Designing a minibinder against an HTH iclR-type domain

An aspartate stands out among the valines and leucines of one helix in the target, an HTH iclR-type domain-containing protein from Syntrophorhabdus sp. PtaB.Bin047. A 64-residue minibinder is modelled with its two helices against this surface.

Target sequence: MEQKKQRDYTIEVVDNAVTILLALGVPEYIQLSLKEISTTLNISSNITFRVLKTLEKRQLVEEVNGKWQVLPRTLSSPIPLPFSHDR

Starting binder: SDDEVIKIVKEMAKIVSEAVVVIVEDASGGEDEDVIKEDLKEGQKIARKKVGDFKKELLARSAQ

Co-folded model of the target and the binder:
Amino acid sequence: MEQKKQRDYTIEVVDNAVTILLALGVPEYIQLSLKEISTTLNISSNITFRVLKTLEKRQLVEEVNGKWQVLPRTLSSPIPLPFSHDR
Amino acid sequence: SDDEVIKIVKEMAKIVSEAVVVIVEDASGGEDEDVIKEDLKEGQKIARKKVGDFKKELLARSAQ
Repeated sequence: MEQKKQRDYTIEVVDNAVTILLALGVPEYIQLSLKEISTTLNISSNITFRVLKTLEKRQLVEEVNGKWQVLPRTLSSPIPLPFSHDR
Repeated sequence: SDDEVIKIVKEMAKIVSEAVVVIVEDASGGEDEDVIKEDLKEGQKIARKKVGDFKKELLARSAQ
């Protein structure tokens, strides 16, 4: 019985994480603060932060100047991010 | 262009698939191995659906 409740929680976190990541893959949303992610996607700040930190630990996202983005190797779409070099 | 959308979607699908593994492992905190495998399976299914929806949205946006 506890297994079913644990799975529901885990799957909810997965759903939120995928939603957050895909939002950061939209060109107009490529860099968003924690607050912007939380409010735009209507996901609580606590859940949003925990997801982002978990993904950061595994190098799927990074925080630069208070904004979160998908790591450059994954958005190493061949052309579109030429100006990141000056950080 | 539809080619650029497909490229973004393919890259995001990879990232999302990796994220499912990361999140299930982090959330599972000592769960049985069979439960973890089932959560991964369900999580990847959710990811594929959301990636599909993402693709549709980007294609619709590029048509404008």

Structures and outcomes here are computed, not measured, with each effect obtained by comparing predicted interfaces. Every mutation is in the binder, and each mutant is built on and judged against the working design, the best so far.

1. Problem: I15, in binder helix 1, rests against target L21, V70 and T74. What does I15L do? Solution: It is predicted to be neutral and is not kept. Leucine holds the same partners and adds target L60, so this hydrophobic patch seems to accept either shape.

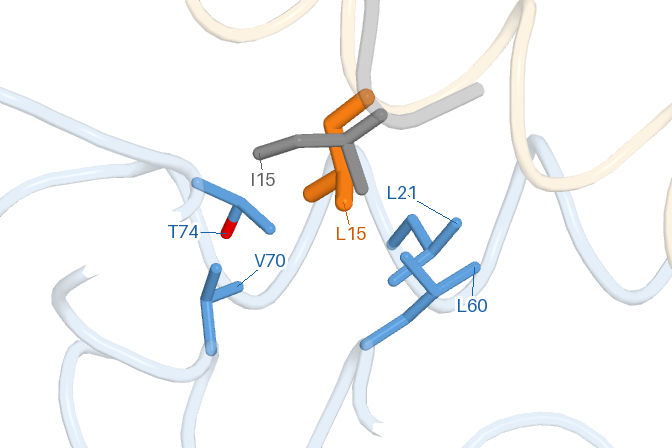
I15L beside target L21, L60, V70 and T74, with the old side chain gray, the new one orange and target residues blue. Each close-up shows one of several predicted models, with close polar atoms joined by dashes; the text goes by what most predictions agree on, which may be fewer bonds.

2. Problem: Binder V16 nestles against target V18, L21 and L22. How does V16A fare? Solution: It scores level with the working design, which stands. Alanine only grazes target V18 and L21, suggesting that valine's extra bulk contributes little.

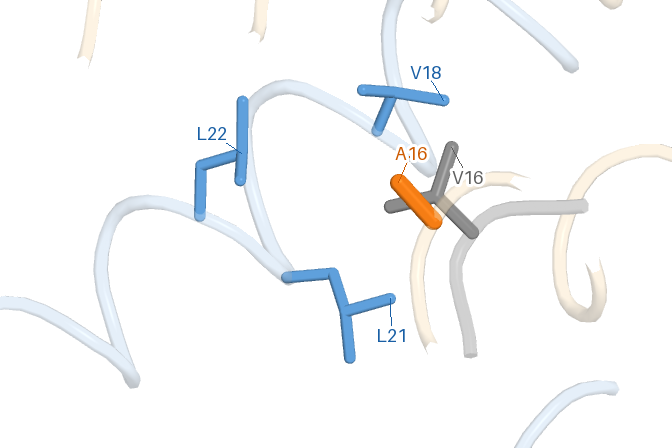
V16A with target V18, L21 and L22.

3. Problem: Binder E11, in helix 1, brushes target T74, and binder A47, in helix 2, brushes target V18. What follows from E11D+A47G? Solution: The mutant scores far below the working design and is dropped. It cannot be placed reliably on the target. Both replacements favor helices less and may destabilize the binder, but their effects cannot be separated.

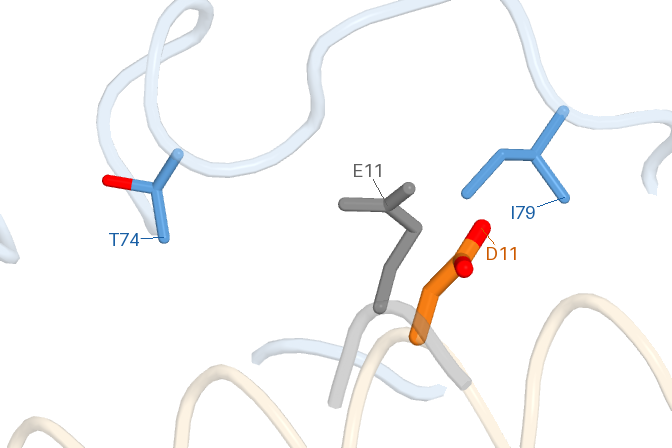
E11D with target T74 and I79.

4. Problem: In binder helix 1, E18 touches target L60 and forms a salt bridge with target R73, while I23 sits among target V13, V14, A17 and T54. What about E18L+I23E? Solution: The pair is predicted to be strongly deleterious and is discarded. No dependable binding mode emerges. Burying a charge at position 23 is a plausible cause, though this mutant alone cannot show it.

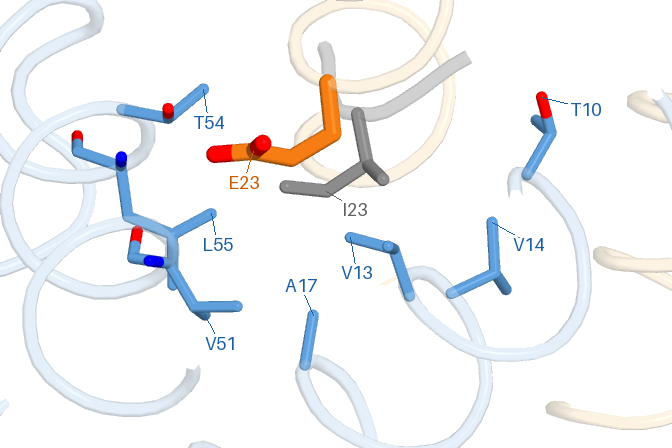
I23E laid onto the earlier design's pose, among target V13, V14, A17, T54 and L55.

5. Problem: Binder loop residue E31 just reaches target Q6. Does E31D matter? Solution: No real change is predicted, and glutamate stays. The shorter aspartate makes no lasting target contact, so the original touch was probably dispensable.

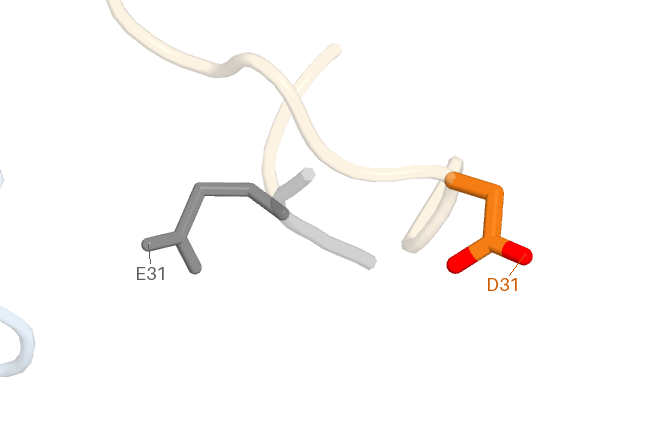
E31D, with the old binder laid onto the new pose and no target residue near enough to draw.

6. Problem: Binder D26, late in helix 1, touches target T54 and pairs with target K57; binder V51, in helix 2, meets target L22. How does D26P+V51F fare? Solution: It is predicted to impair binding severely and is rejected. The complex is too uncertain to reveal contacts. Proline may disrupt the helix, phenylalanine may crowd the interface, or both.

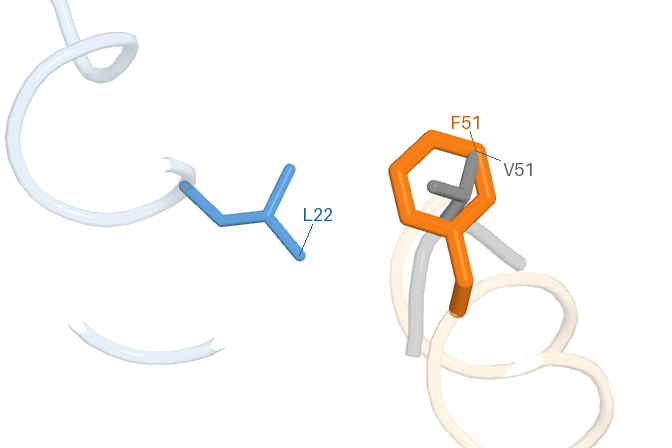
V51F laid onto the earlier design's pose, beside target L22.

7. Problem: Binder A27, in helix 1, lies against target T10. What does A27Y do? Solution: The predicted effect is neutral, so alanine remains. Tyrosine contacts target Y9, T10 and V13 and makes a backbone hydrogen bond with target Q6, while binder M12 gains target L75. Extra contacts need not make a better design.

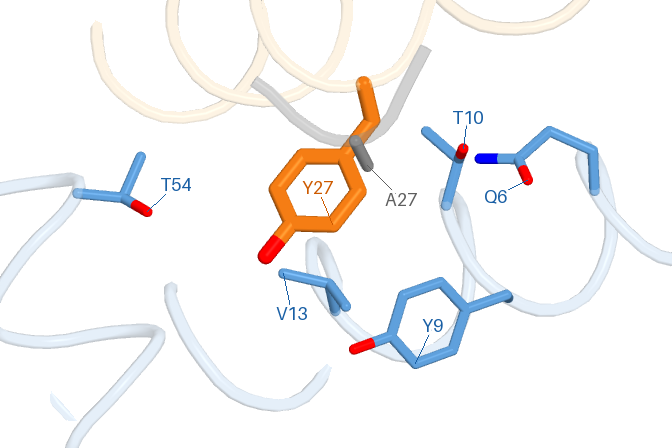
A27Y with target Q6, Y9, T10, V13 and T54.

8. Problem: Binder D26 still meets target T54 and K57, and binder V51 meets target L22. What comes of D26N+V51I? Solution: It scores about the same and is set aside. Asparagine keeps target T54 without the salt bridge, and isoleucine keeps target L22. The bridge seems inessential, and these conservative replacements probably disturb the structure less than those of mutant 6.

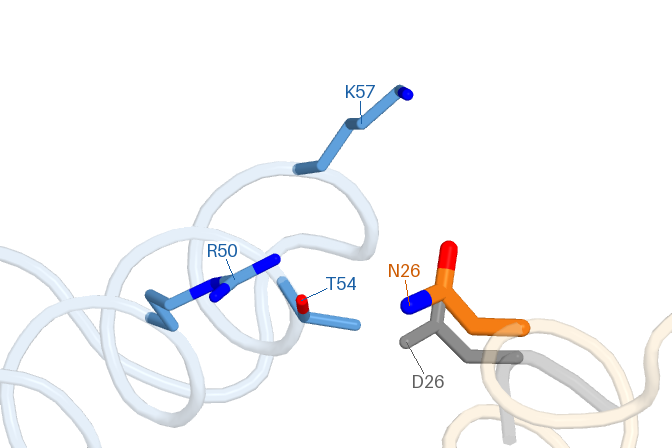
D26N with target R50, T54 and K57.

9. Problem: Binder D39, in helix 2, forms a salt bridge with target R7. What happens in D26H+D39K, which also replaces the aspartate facing target T54 and K57? Solution: This mutant scores above the working design and takes its place. Histidine keeps target T54 but loses the bridge, while lysine pairs with target D8 and leans on target T10. The new charge pairing may explain the gain, but neither mutation is tested alone.

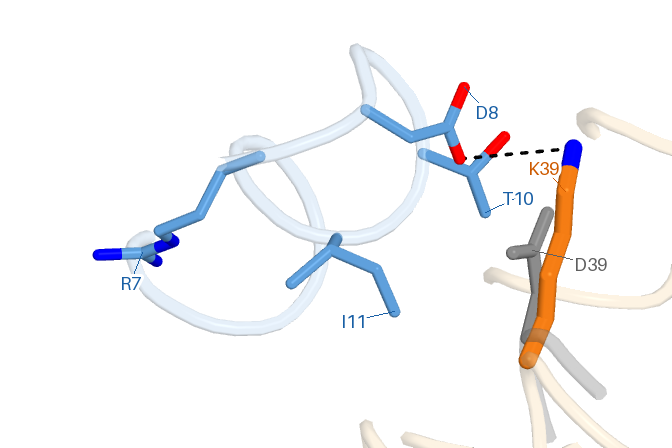
D39K with target R7, D8, T10 and I11.

10. Problem: Binder E4, early in helix 1, has no persistent target partner. What does E4A change? Solution: It is predicted to be neutral and is not adopted. Alanine finds no partner either, as expected outside the interface.

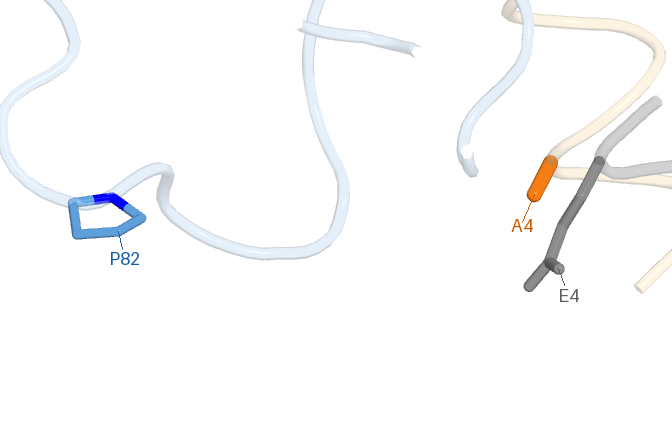
E4A with target P82.

11. Problem: Binder E11 now rests on target T74 and L75, and binder R61, in helix 2, pairs with target E28. How does E11M+R61D compare? Solution: It scores below the working design and is dropped. Methionine retains only target L75, and aspartate has no stable contact. Losing the salt bridge and bringing like charges closer may be responsible, although E11M could contribute.

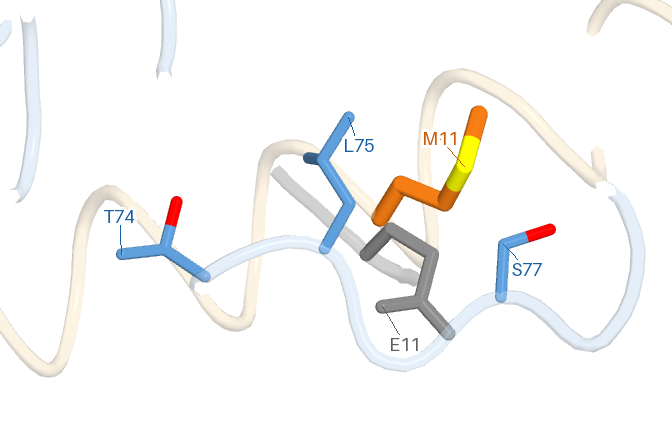
E11M with target T74, L75 and S77.

12. Problem: In binder helix 1, M12 covers target L21, L22, G25 and L75, and V22 touches target R58. What does M12F+V22I do? Solution: The pair is predicted to be neutral, leaving the working design unchanged. Phenylalanine adds target L24 and V70, and isoleucine adds target L60. There appears to be room for larger hydrophobic groups, without a net reward.

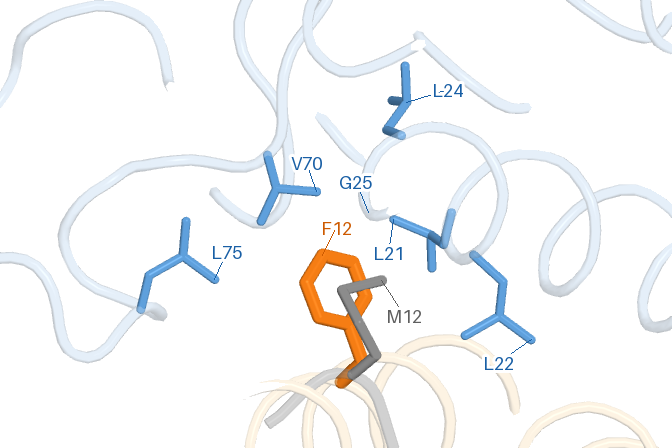
M12F with target L21, L22, L24, G25, V70 and L75.

13. Problem: Binder V20, in helix 1, sits against target V14. How does V20I fare? Solution: It scores on a par with the working design, so valine stays. Isoleucine only skims target V14 and V18; binder L58 gains target V26, and binder E11 loses target L75. These shifts may offset one another.

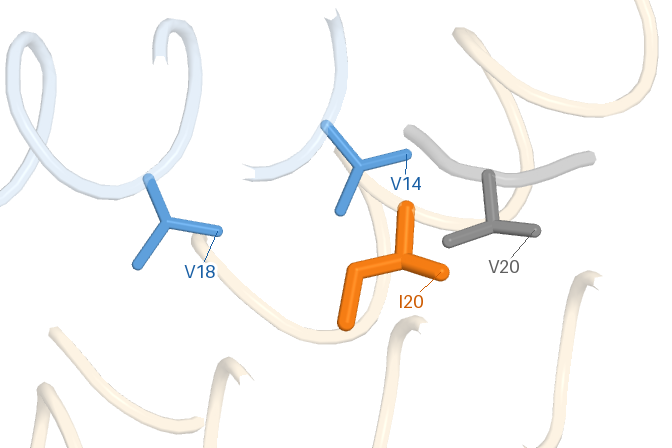
V20I with target V14 and V18.

14. Problem: Binder E18 lies on target L60 and pairs with target R73. What does E18L do alone? Solution: Predicted binding hardly changes, and the mutation is not kept. Leucine holds target L60, but the salt bridge disappears, as does one between binder E25 and target R58. This tolerance points to I23E as the likely trouble in mutant 4, although the working design has since changed.

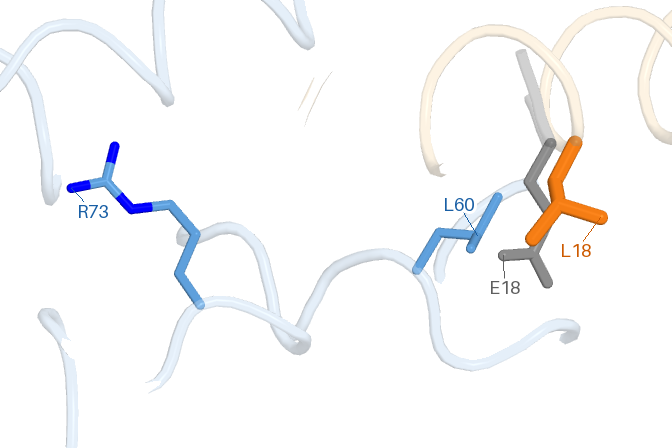
E18L with target L60 and R73.

15. Problem: Binder I8, in helix 1, lightly touches target G25 and P27. What follows from I8H? Solution: The mutant scores about level and is passed over. Histidine hydrogen-bonds to the backbone of target G25, and binder I23 gains target L55. Losses elsewhere may cancel this, as binder E11 leaves target L75 and binder M12 leaves target L21.

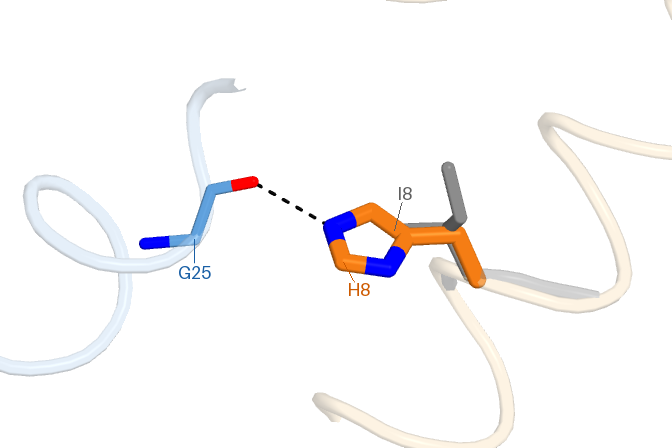
I8H beside target G25, with the old binder laid onto the new pose.

16. Problem: Binder F54, in helix 2, spans target L22, G25 and V26. What does F54V do? Solution: It is predicted to impair binding, so phenylalanine stays. Valine no longer reaches target G25, binder M12 trades target L21 for V26, and binder R61 loses its bridge to target E28. The ring probably fills space that valine cannot and steadies neighboring contacts.

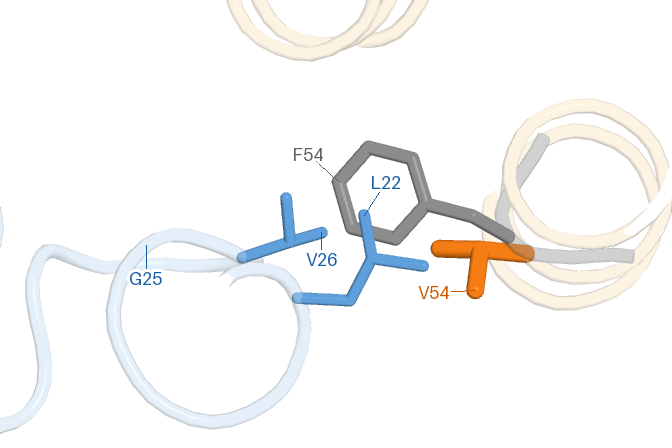
F54V with target L22, G25 and V26.

17. Problem: Binder A27 still touches target T10. How does A27E fare? Solution: It is predicted to be beneficial and joins the working design. Glutamate keeps target T10, while binder I15 gains target V70 and binder I23 gains target L55. Each gain also appears in a neutral mutant, so the contacts do not clearly explain the benefit.

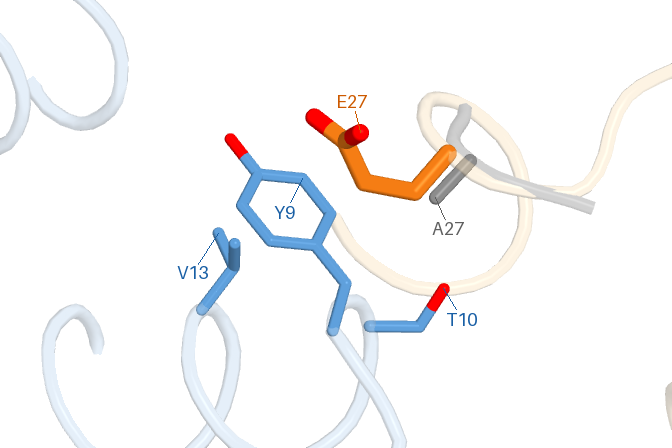
A27E with target Y9, T10 and V13.

The best design overall carries D26H+A27E+D39K. It scores above the starting binder, and its interface is predicted with confidence.

Final binder: SDDEVIKIVKEMAKIVSEAVVVIVEHESGGEDEDVIKEKLKEGQKIARKKVGDFKKELLARSAQ

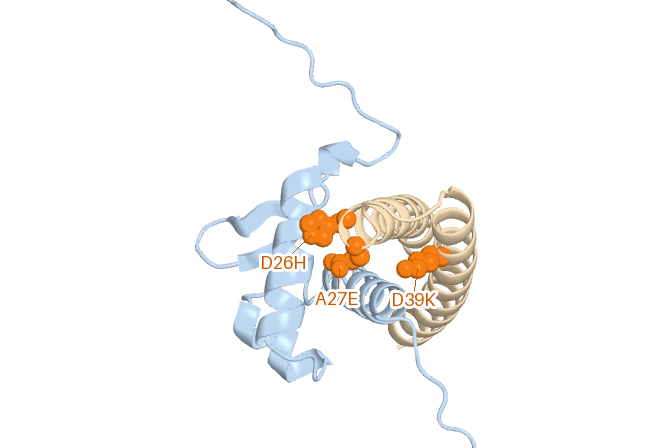
The final complex, with the target pale blue, the binder pale orange and the side chains of D26H+A27E+D39K as orange spheres.

For this target, the predictions favor a hydrophobic face on helix 1, where binder M12, I15, V16, V20 and I23 cover the target helix from V13 to G25. Positions 12, 15, 16 and 20 tolerate the other nonpolar side chains tried, while position 23 probably needs to stay hydrophobic. On helix 2, the large ring of binder F54 is preferred to valine over target L22, G25 and V26.

Around this core, the favored design sets positive side chains against target acids: binder K39 with target D8, binder R61 with target E28, and binder K50, never mutated here, with target D15, the aspartate amid the hydrophobic helix. Glutamate is favored at binder position 27, and histidine at 26 in company with K39. The predictions argue against shrinking F54 and, less certainly because the mutations come in pairs, against a charge at position 23, an acid at 61, a bulky ring at 51, and helix-weakening changes such as E11D, D26P and A47G.